The target is a bacterial fluoroacetyl-CoA-specific thioesterase-like domain-containing protein.

Target sequence: MEFDIKTGVQGHETRMVEKKDTAKHFGSGLAEVYATPSMVALMEYTAFKSVEAYLPEGFSTVGIQINVQHKKASLPGSIISCISEVRKVDGKKIHFQITANDEQGEIGTAEHVRYIINSDDFMNKLSHKK

Starting nanobody, numbered sequentially along the chain: EVQLVESGGGVVQPGGSLRLSCAASGFISDYRVMYWYRQAAGIERELIASIMNNGRTYYVDSVKGRFTISRDNSENTMYLQMNSLRAEDTGLYYCARMEVYIGRPPGPYTYWGQGTLVTVSS

Modelled complex:
């Protein structure tokens, strides 16, 4: 089965930083600033969403690697802009470059790899592993 | 480039009202994420209000209930209605706009106005 995903495909998602998204409320630190896990979740969602429309029904992607730098803190009320771009397609592996910004500039970057799956086949194989 | 020009600042007595405007010009996308910041003397700029592309708003606690952010997309203009002004609201008020241009690295780009002065004094 051929998949029509090309280099240069982009995703764009935005998220207002709420108190529930902060390190203090997430439990990953004491500061009331945008938590790294919250940024990573947005990054992965952005990449995932950007390629969903190119896949046939019953197919999706799963993340298999993410290499993240969280460079700057963001306060509640900041708005995070997350942009993903497909940089390479290698068989069923889709390689993304992802950036996240707030109004004061870049707050983080990631290199991310997602793997194309047939959802039923993937779950079935997982259920039969010892 | 986007240029932002604030207006509407001035001198007002405590309890008074002002309406600030932020007009945007230049190469403007349909991405409508905008902010008001203020800066008192000797202090770093603080975020006081923001508005998301979908119209969702944020206000810092010190202005919540007194200030209202809004926009007129047909005029590329953002507003800050400031009611029940207090002496501690004195400062230089900046608007900011985050633009996203798909396909343009490294984006997004944030543009700032030069500020409009608000003085609240008896």
């Amino acid at each position: 089965m051929e998949f029509d995903i090309k280099t240069g495909v982009q995703g764009h998602e935005t998220r207002m930083v709420e108190k529930k998204d902060t390190a203090k409320h997430f439990g990953s630190g004491l500061a009331e600033v945008y938590a790294t896990p919250s940024m990573v979740a947005l990054m992965e969602y952005t990449a995932f969403k950007s390629v969903e429309a190119y896949l046939p029904e019953g197919f999706s992607t799963v993340g298999i690697q993410i290499n993240v730098q969280h460079k700057k803190a963001s306060l509640p009320g900041s708005i995070i802009s997350c942009i993903s771009e497909v940089r390479k397609v290698d068989g069923k592996k889709i390689h993304f470059q992802i950036t996240a910004n707030d109004e004061q500039g870049e707050i983080g970057t990631a290199e991310h790899v997602r793997y194309i799956i047939n959802s039923d086949d993937f779950m079935n194989k997982l259920s039969h592993k010892k | 480039e986007v240029q932002l020009v604030e207006s509407g600042g001035g001198v007002v007595q405590p309890g008074g009202s002002l309406r600030l405007s932020c007009a945007a010009s230049g190469f403007i996308s349909d991405y409508r994420v905008m902010y008001w910041y203020r800066q008192a003397a000797g202090i770093e700029r603080e975020l006081i209000a923001s508005i998301m592309n979908n119209g969702r708003t944020y206000y810092v606690d010190s202005v919540k209930g007194r200030f209202t952010i809004s926009r007129d997309n047909s005029e590329n203009t953002m507003y800050l209605q400031m009611n029940s002004l207090r002496a501690e609201d004195t400062g230089l008020y900046y608007c900011a706009r985050m633009e996203v241009y798909i396909g343009r690295p490294p984006g997004p780009y944030t543009y700032w106005g030069q500020g409009t002065l608000v003085t609240v004094s008896s």

Nothing here is measured: every structure and every effect on binding is a model's prediction.

## Trial 1: V33Y and R56K

The binder's V33, in CDR1, rests against target I79. Its R56, in CDR2, lies along target M16 and forms a salt bridge with E18. The V33Y/R56K variant's predicted affinity increases over the start, making it the reference, the design on which further swaps are built.

Y33 keeps the I79 contact and reaches target T14, adding packing and a hydrogen bond, while K56 does what the arginine did. The tyrosine's longer reach is a plausible explanation, although neither swap is tested alone.

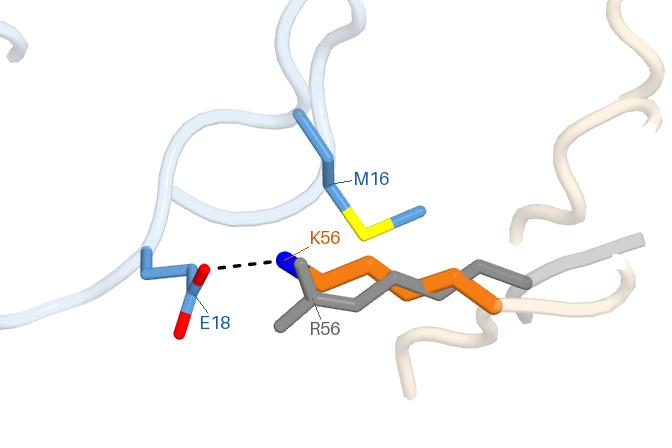
R56K beside target M16 and E18, with the old side chain gray, the new one orange and target residues blue. These views use one predicted model apiece and draw its polar contacts as dashes; the text counts only contacts that most of the models share.

## Trial 2: G107E

G107, in the binder's CDR3, only grazes target I83. G107E is a large predicted loss for binding, so the reference stands.

The variant has no reliable pose to inspect. Glycine allows backbone shapes and tight spaces that other residues do not, so it may matter here despite contributing little contact.

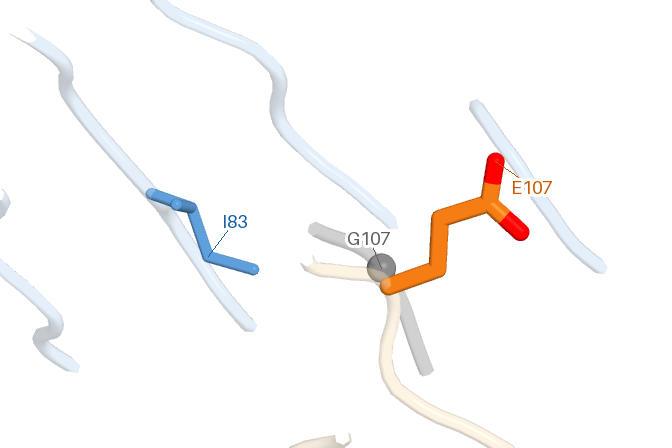
G107E with target I83.

## Trial 3: R104N, P106T and T110H

In CDR3, R104 and P106 make no lasting contact with the target, whereas T110 sits against target E103 and hydrogen-bonds to its backbone. In the R104N/P106T/T110H variant, modelled recognition of the target is much poorer, and the swaps are dropped.

The binder cannot be placed with confidence. Losing the threonine's hydrogen bond is one possible cause, but removing a proline could also reshape the loop.

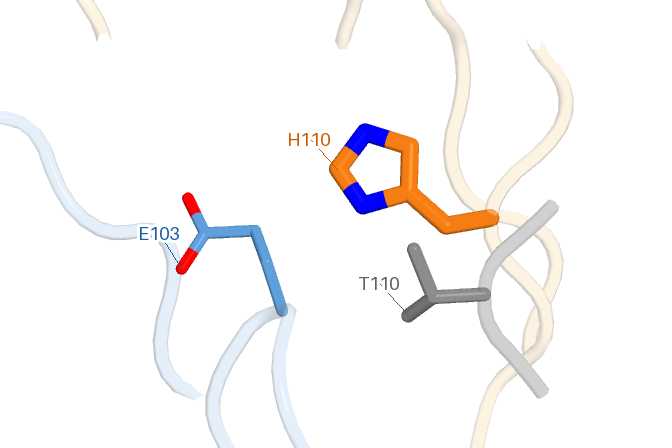
T110H with target E103.

## Trial 4: P108A

The binder's P108, also in CDR3, leans on target N101. The P108A variant's computed affinity increases, and it becomes the reference.

A108 still touches N101. Elsewhere, binder P106 gains contact with target Q10, and binder M98 loses contact with target E103. Removing the proline ring may let the loop settle more comfortably, which shows why contacts beyond the swapped residue deserve a look.

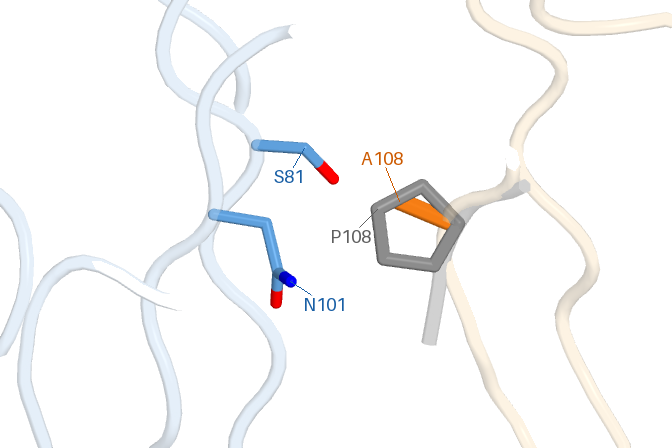
P108A with target S81 and N101.

## Trial 5: I51L and Y58V

In CDR2, I51 just brushes target I79, while Y58 covers target M16, P76 and G77. I51L with Y58V is a large loss for predicted binding, and neither is kept.

L51 remains marginal. V58 touches M16 and G77 but misses P76, and binder K56 no longer packs against target E18. Valine is probably too short to replace the ring, though the swap at 51 may contribute too.

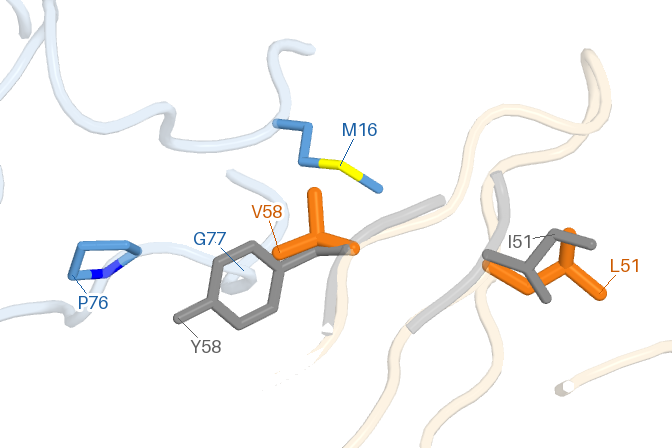
Y58V and I51L with target M16, P76 and G77.

## Trial 6: P106T, G107M and T110Y

The reference's P106 contacts target Q10 and I83, its G107 skims I83, and its T110 hydrogen-bonds to the backbone of target E103. In the P106T/G107M/T110Y variant, recognition is predicted to be far poorer. The reference is unchanged.

No dependable pose emerges. Replacing neighboring proline and glycine residues could disturb the turn, and tyrosine may be too bulky at 110, but these effects cannot be separated.

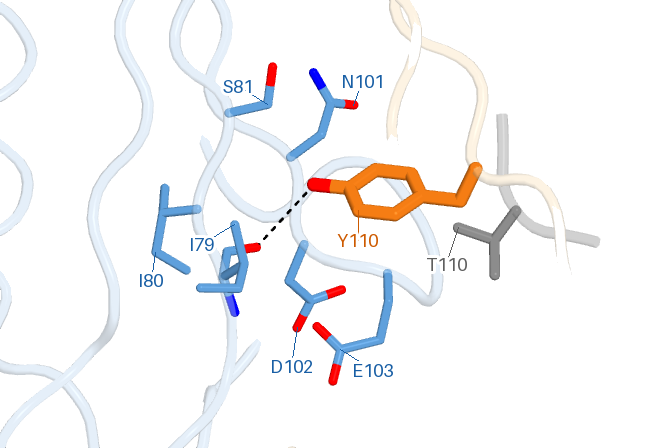
T110Y with target residues including I79, S81, N101 and E103.

## Trial 7: S50N

The binder's S50, in CDR2, hydrogen-bonds to the backbone of target G77. The S50N variant's predicted affinity decreases sharply, so serine stays.

N50 keeps that bond and adds contact with target I79. Binder Y58 gains a hydrogen bond to the backbone of target P76, while binder K56 loses its packing against target E18. These contacts do not readily explain so large a drop. Perhaps the bigger side chain strains a snug site.

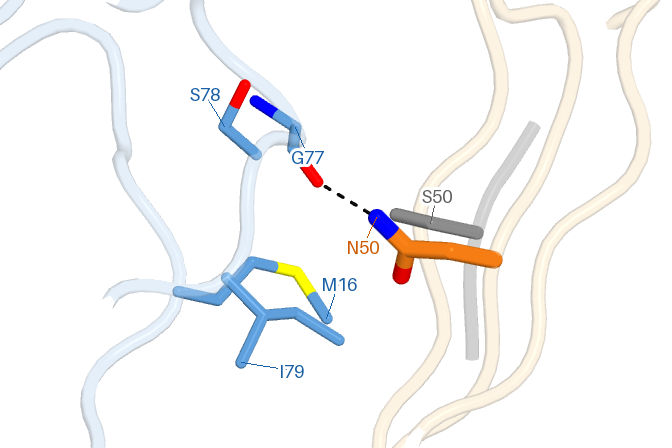
S50N with target M16, G77, S78 and I79.

## Trial 8: I102F and G107H

In CDR3, I102 lies against target H12 and I83, and G107 is only just within reach of I83. Together, I102F and G107H are a large computed loss for binding and are discarded.

F102 touches target Q10 and H12 but gives up I83, and H107 adds no firm contact. The ring may fit less well than a branched side chain, or the loop may need its glycine.

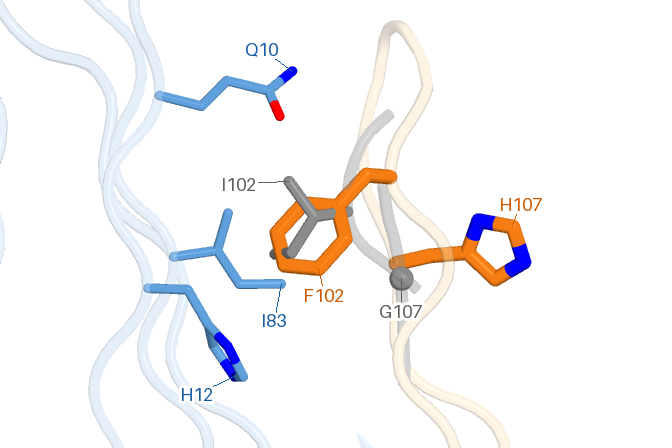
I102F and G107H with target Q10, H12 and I83.

## Trial 9: M52R and Y58F

The binder's M52 sits on target M16 and I79, and its Y58 spans target M16, P76 and G77. In the M52R/Y58F variant, expected recognition is much poorer, and the reference holds.

The complex is too uncertain for its contacts to be read. Putting arginine's charge on a hydrophobic patch looks costly, but the loss of the tyrosine hydroxyl cannot be ruled out as a cause.

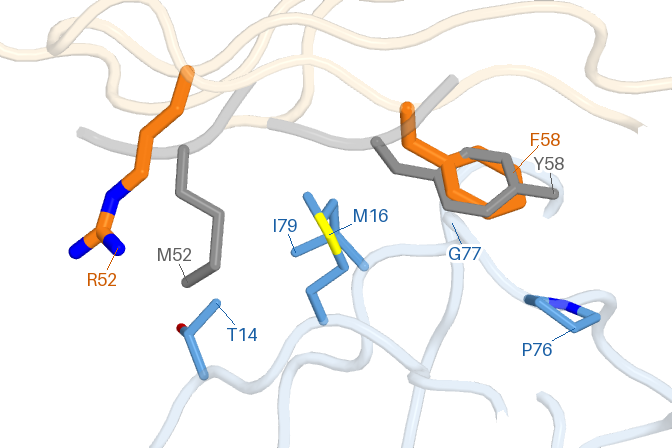
Y58F and M52R with target T14, M16, P76, G77 and I79.

## Trial 10: Y33E, Y35R and P106Y

Binder Y33 contacts target T14 and I79, binder Y35 contacts target I79 and E103, and binder P106 contacts target Q10 and I83. The Y33E/Y35R/P106Y variant's modelled affinity decreases greatly, and none of the swaps carries forward.

There is no trustworthy pose. Exchanging both rings around I79 for charged side chains plausibly strips away its hydrophobic cover, and the change in CDR3 may add to the cost.

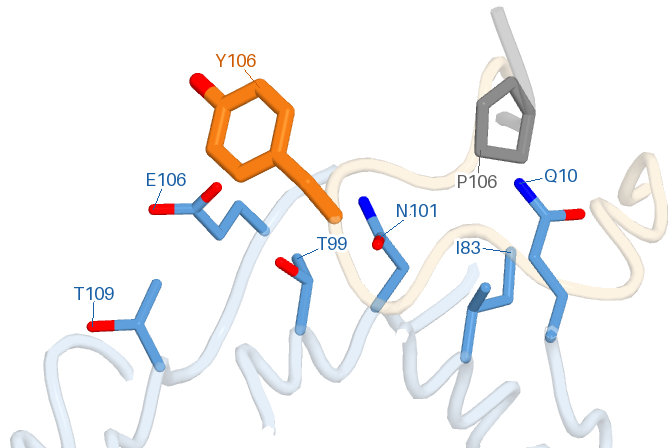
P106Y, laid onto the earlier design's pose, with target residues including Q10, I83 and N101.

## Trial 11: Y33R

The binder's Y33 hydrogen-bonds to target T14 and presses against both T14 and I79. Y33R is a large predicted loss for binding, so tyrosine remains.

Although the variant's placement is uncertain, this single swap ties the effect to position 33. Arginine is long and can donate hydrogen bonds, so the site seems to ask for something more specific, probably an uncharged surface against I79.

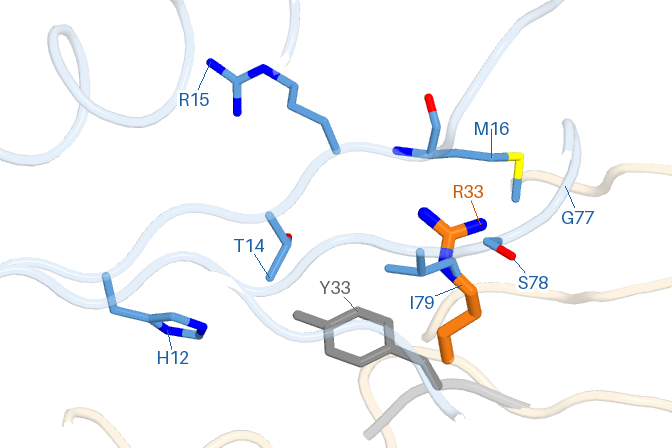
Y33R, laid onto the earlier design's pose, with target residues including T14, M16 and I79.

## Trial 12: K56D, T57E and Y58N

In CDR2, K56 forms the salt bridge with target E18, T57 lightly touches target M16, and Y58 lies over target M16, P76 and G77. In the K56D/T57E/Y58N variant, predicted recognition is far poorer, and the reference is retained.

The model finds no convincing arrangement. The new acidic residues would be expected to repel E18, and asparagine offers much less packing surface than tyrosine. Either or both could be responsible.

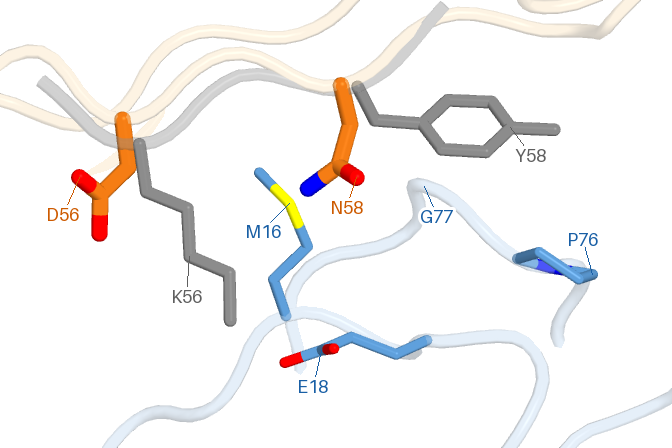
Y58N and K56D, laid onto the earlier design's pose, with target M16, E18, P76 and G77.

## Trial 13: I102L

The binder's I102 nestles against target H12 and I83. The I102L variant's predicted affinity is roughly maintained, and the reference keeps isoleucine.

L102 touches the same residues. Leucine and isoleucine share their size and hydrophobic character, so the site appears tolerant of where the side chain branches.

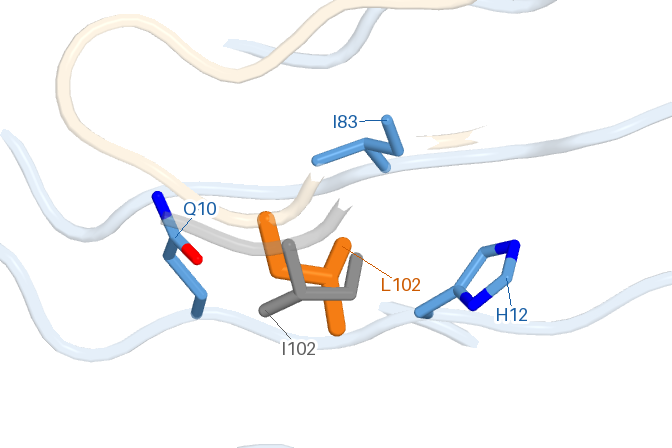
I102L with target Q10, H12 and I83.

## Trial 14: Y31I, R32Y and I102L

In CDR1, Y31 rests on target H12 and R32 has no consistent target partner. In CDR3, I102 meets target H12 and I83. Y31I/R32Y/I102L is a predicted gain for binding, and all three swaps enter the reference.

I31 and L102 keep their predecessors' partners, and Y32 does not engage the target steadily, so the contacts leave the gain unexplained. Because I102L alone is about neutral, the benefit probably involves one or both CDR1 swaps.

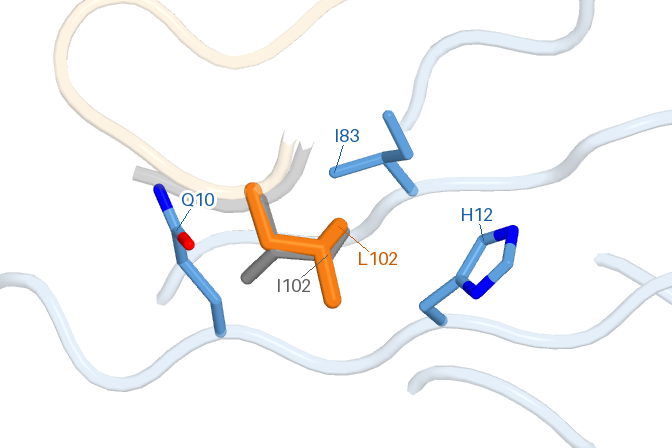
I102L with target Q10, H12 and I83.

## Trial 15: L102E

The binder's L102 now occupies the spot against target H12 and I83. In the L102E variant, computed recognition is poorer, so leucine is kept.

E102 makes no stable contact with the target. Binder I31 also loses target H12, and binder A108 loses target N101. A carboxylate likely prefers water to this partly hydrophobic surface, and its withdrawal may loosen the surrounding loops.

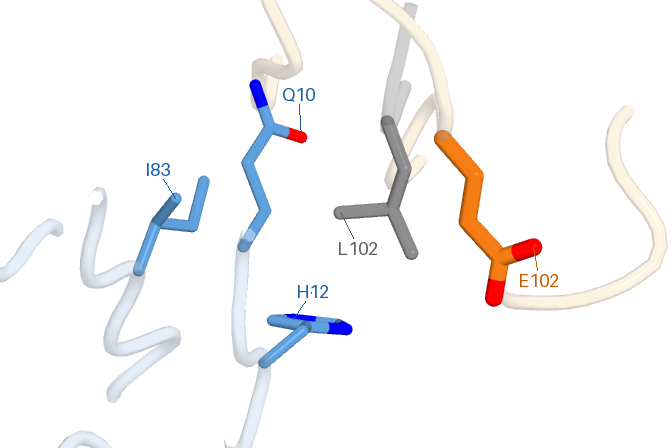
L102E with target Q10, H12 and I83.

## Trial 16: I31Y, K56R and A108P

These swaps restore starting residues. Binder I31 touches target H12, K56 engages target M16 and E18, and A108 touches target N101. The I31Y/K56R/A108P variant's predicted affinity decreases, and the reference stands.

Y31 fails to hold H12, while R56 and P108 keep their positions' contacts and binder M98 regains target E103. The decline fits the benefit of P108A alone in trial 4, though the other reversals may play a part.

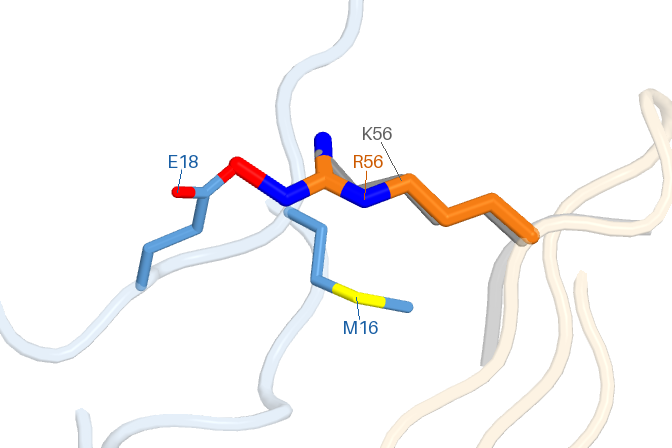
K56R with target M16 and E18.

## Trial 17: T110K

The binder's T110 lies against target E103 and hydrogen-bonds to its backbone. T110K is a large modelled loss for binding and is not adopted.

K110 touches target E103 and Q104, but its hydrogen bond goes to the backbone of Q104, and no salt bridge appears. The short threonine's geometry seems to matter more than placing a positive charge near E103.

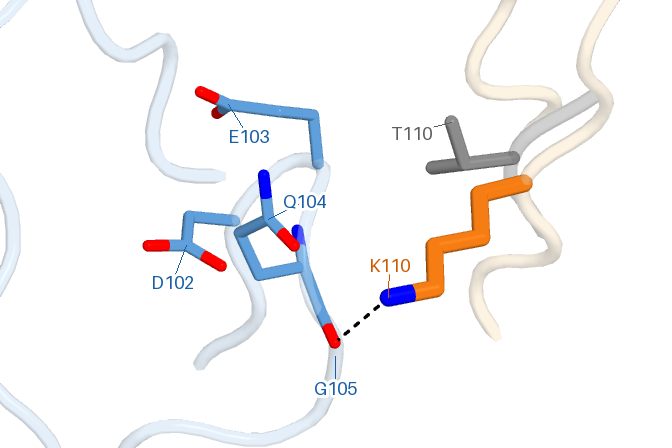
T110K with target D102, E103, Q104 and G105.

## The resulting design

The best design is the reference from trial 14. It carries Y31I, R32Y, V33Y, R56K, I102L and P108A, has a confidently modelled interface, and is predicted to bind far better than the start.

Final sequence: EVQLVESGGGVVQPGGSLRLSCAASGFISDIYYMYWYRQAAGIERELIASIMNNGKTYYVDSVKGRFTISRDNSENTMYLQMNSLRAEDTGLYYCARMEVYLGRPPGAYTYWGQGTLVTVSS

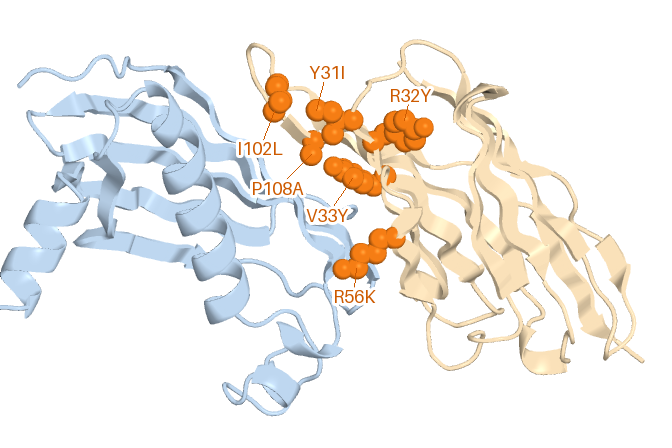
The whole final complex, with the target pale blue, the binder pale orange and side chains that differ from the start as orange spheres.

## What this target wants

The predictions favor uncharged, largely hydrophobic cover over target M16 and I79, supplied by binder Y33, Y35, M52, Y58 and M98. Tyrosine at 33 also hydrogen-bonds to target T14, and the ring at 58 extends to target P76. At target H12 and I83, they favor leucine or isoleucine in binder position 102, with binder I31 and V100 also resting on H12.

Around this packing, the favored polar contacts come from small hydroxyl side chains: binder S50 to the backbone of target G77, and binder T110 to that of target E103. Either lysine or arginine at binder position 56 pairs with target E18. In the binder's framework, Y37 hydrogen-bonds to target E103 and Q104, and D61 pairs with target K19, though no trial tests either position. In CDR3, alanine is preferred to proline at 108.

The predictions argue against arginine at binder position 33, asparagine at 50, glutamate at 102 or 107, and lysine at 110, each unfavorable on its own. Charge at 52, acids at 56 and 57, a small residue at 58 and replacement of P106 also look risky, but that evidence comes only from combined swaps.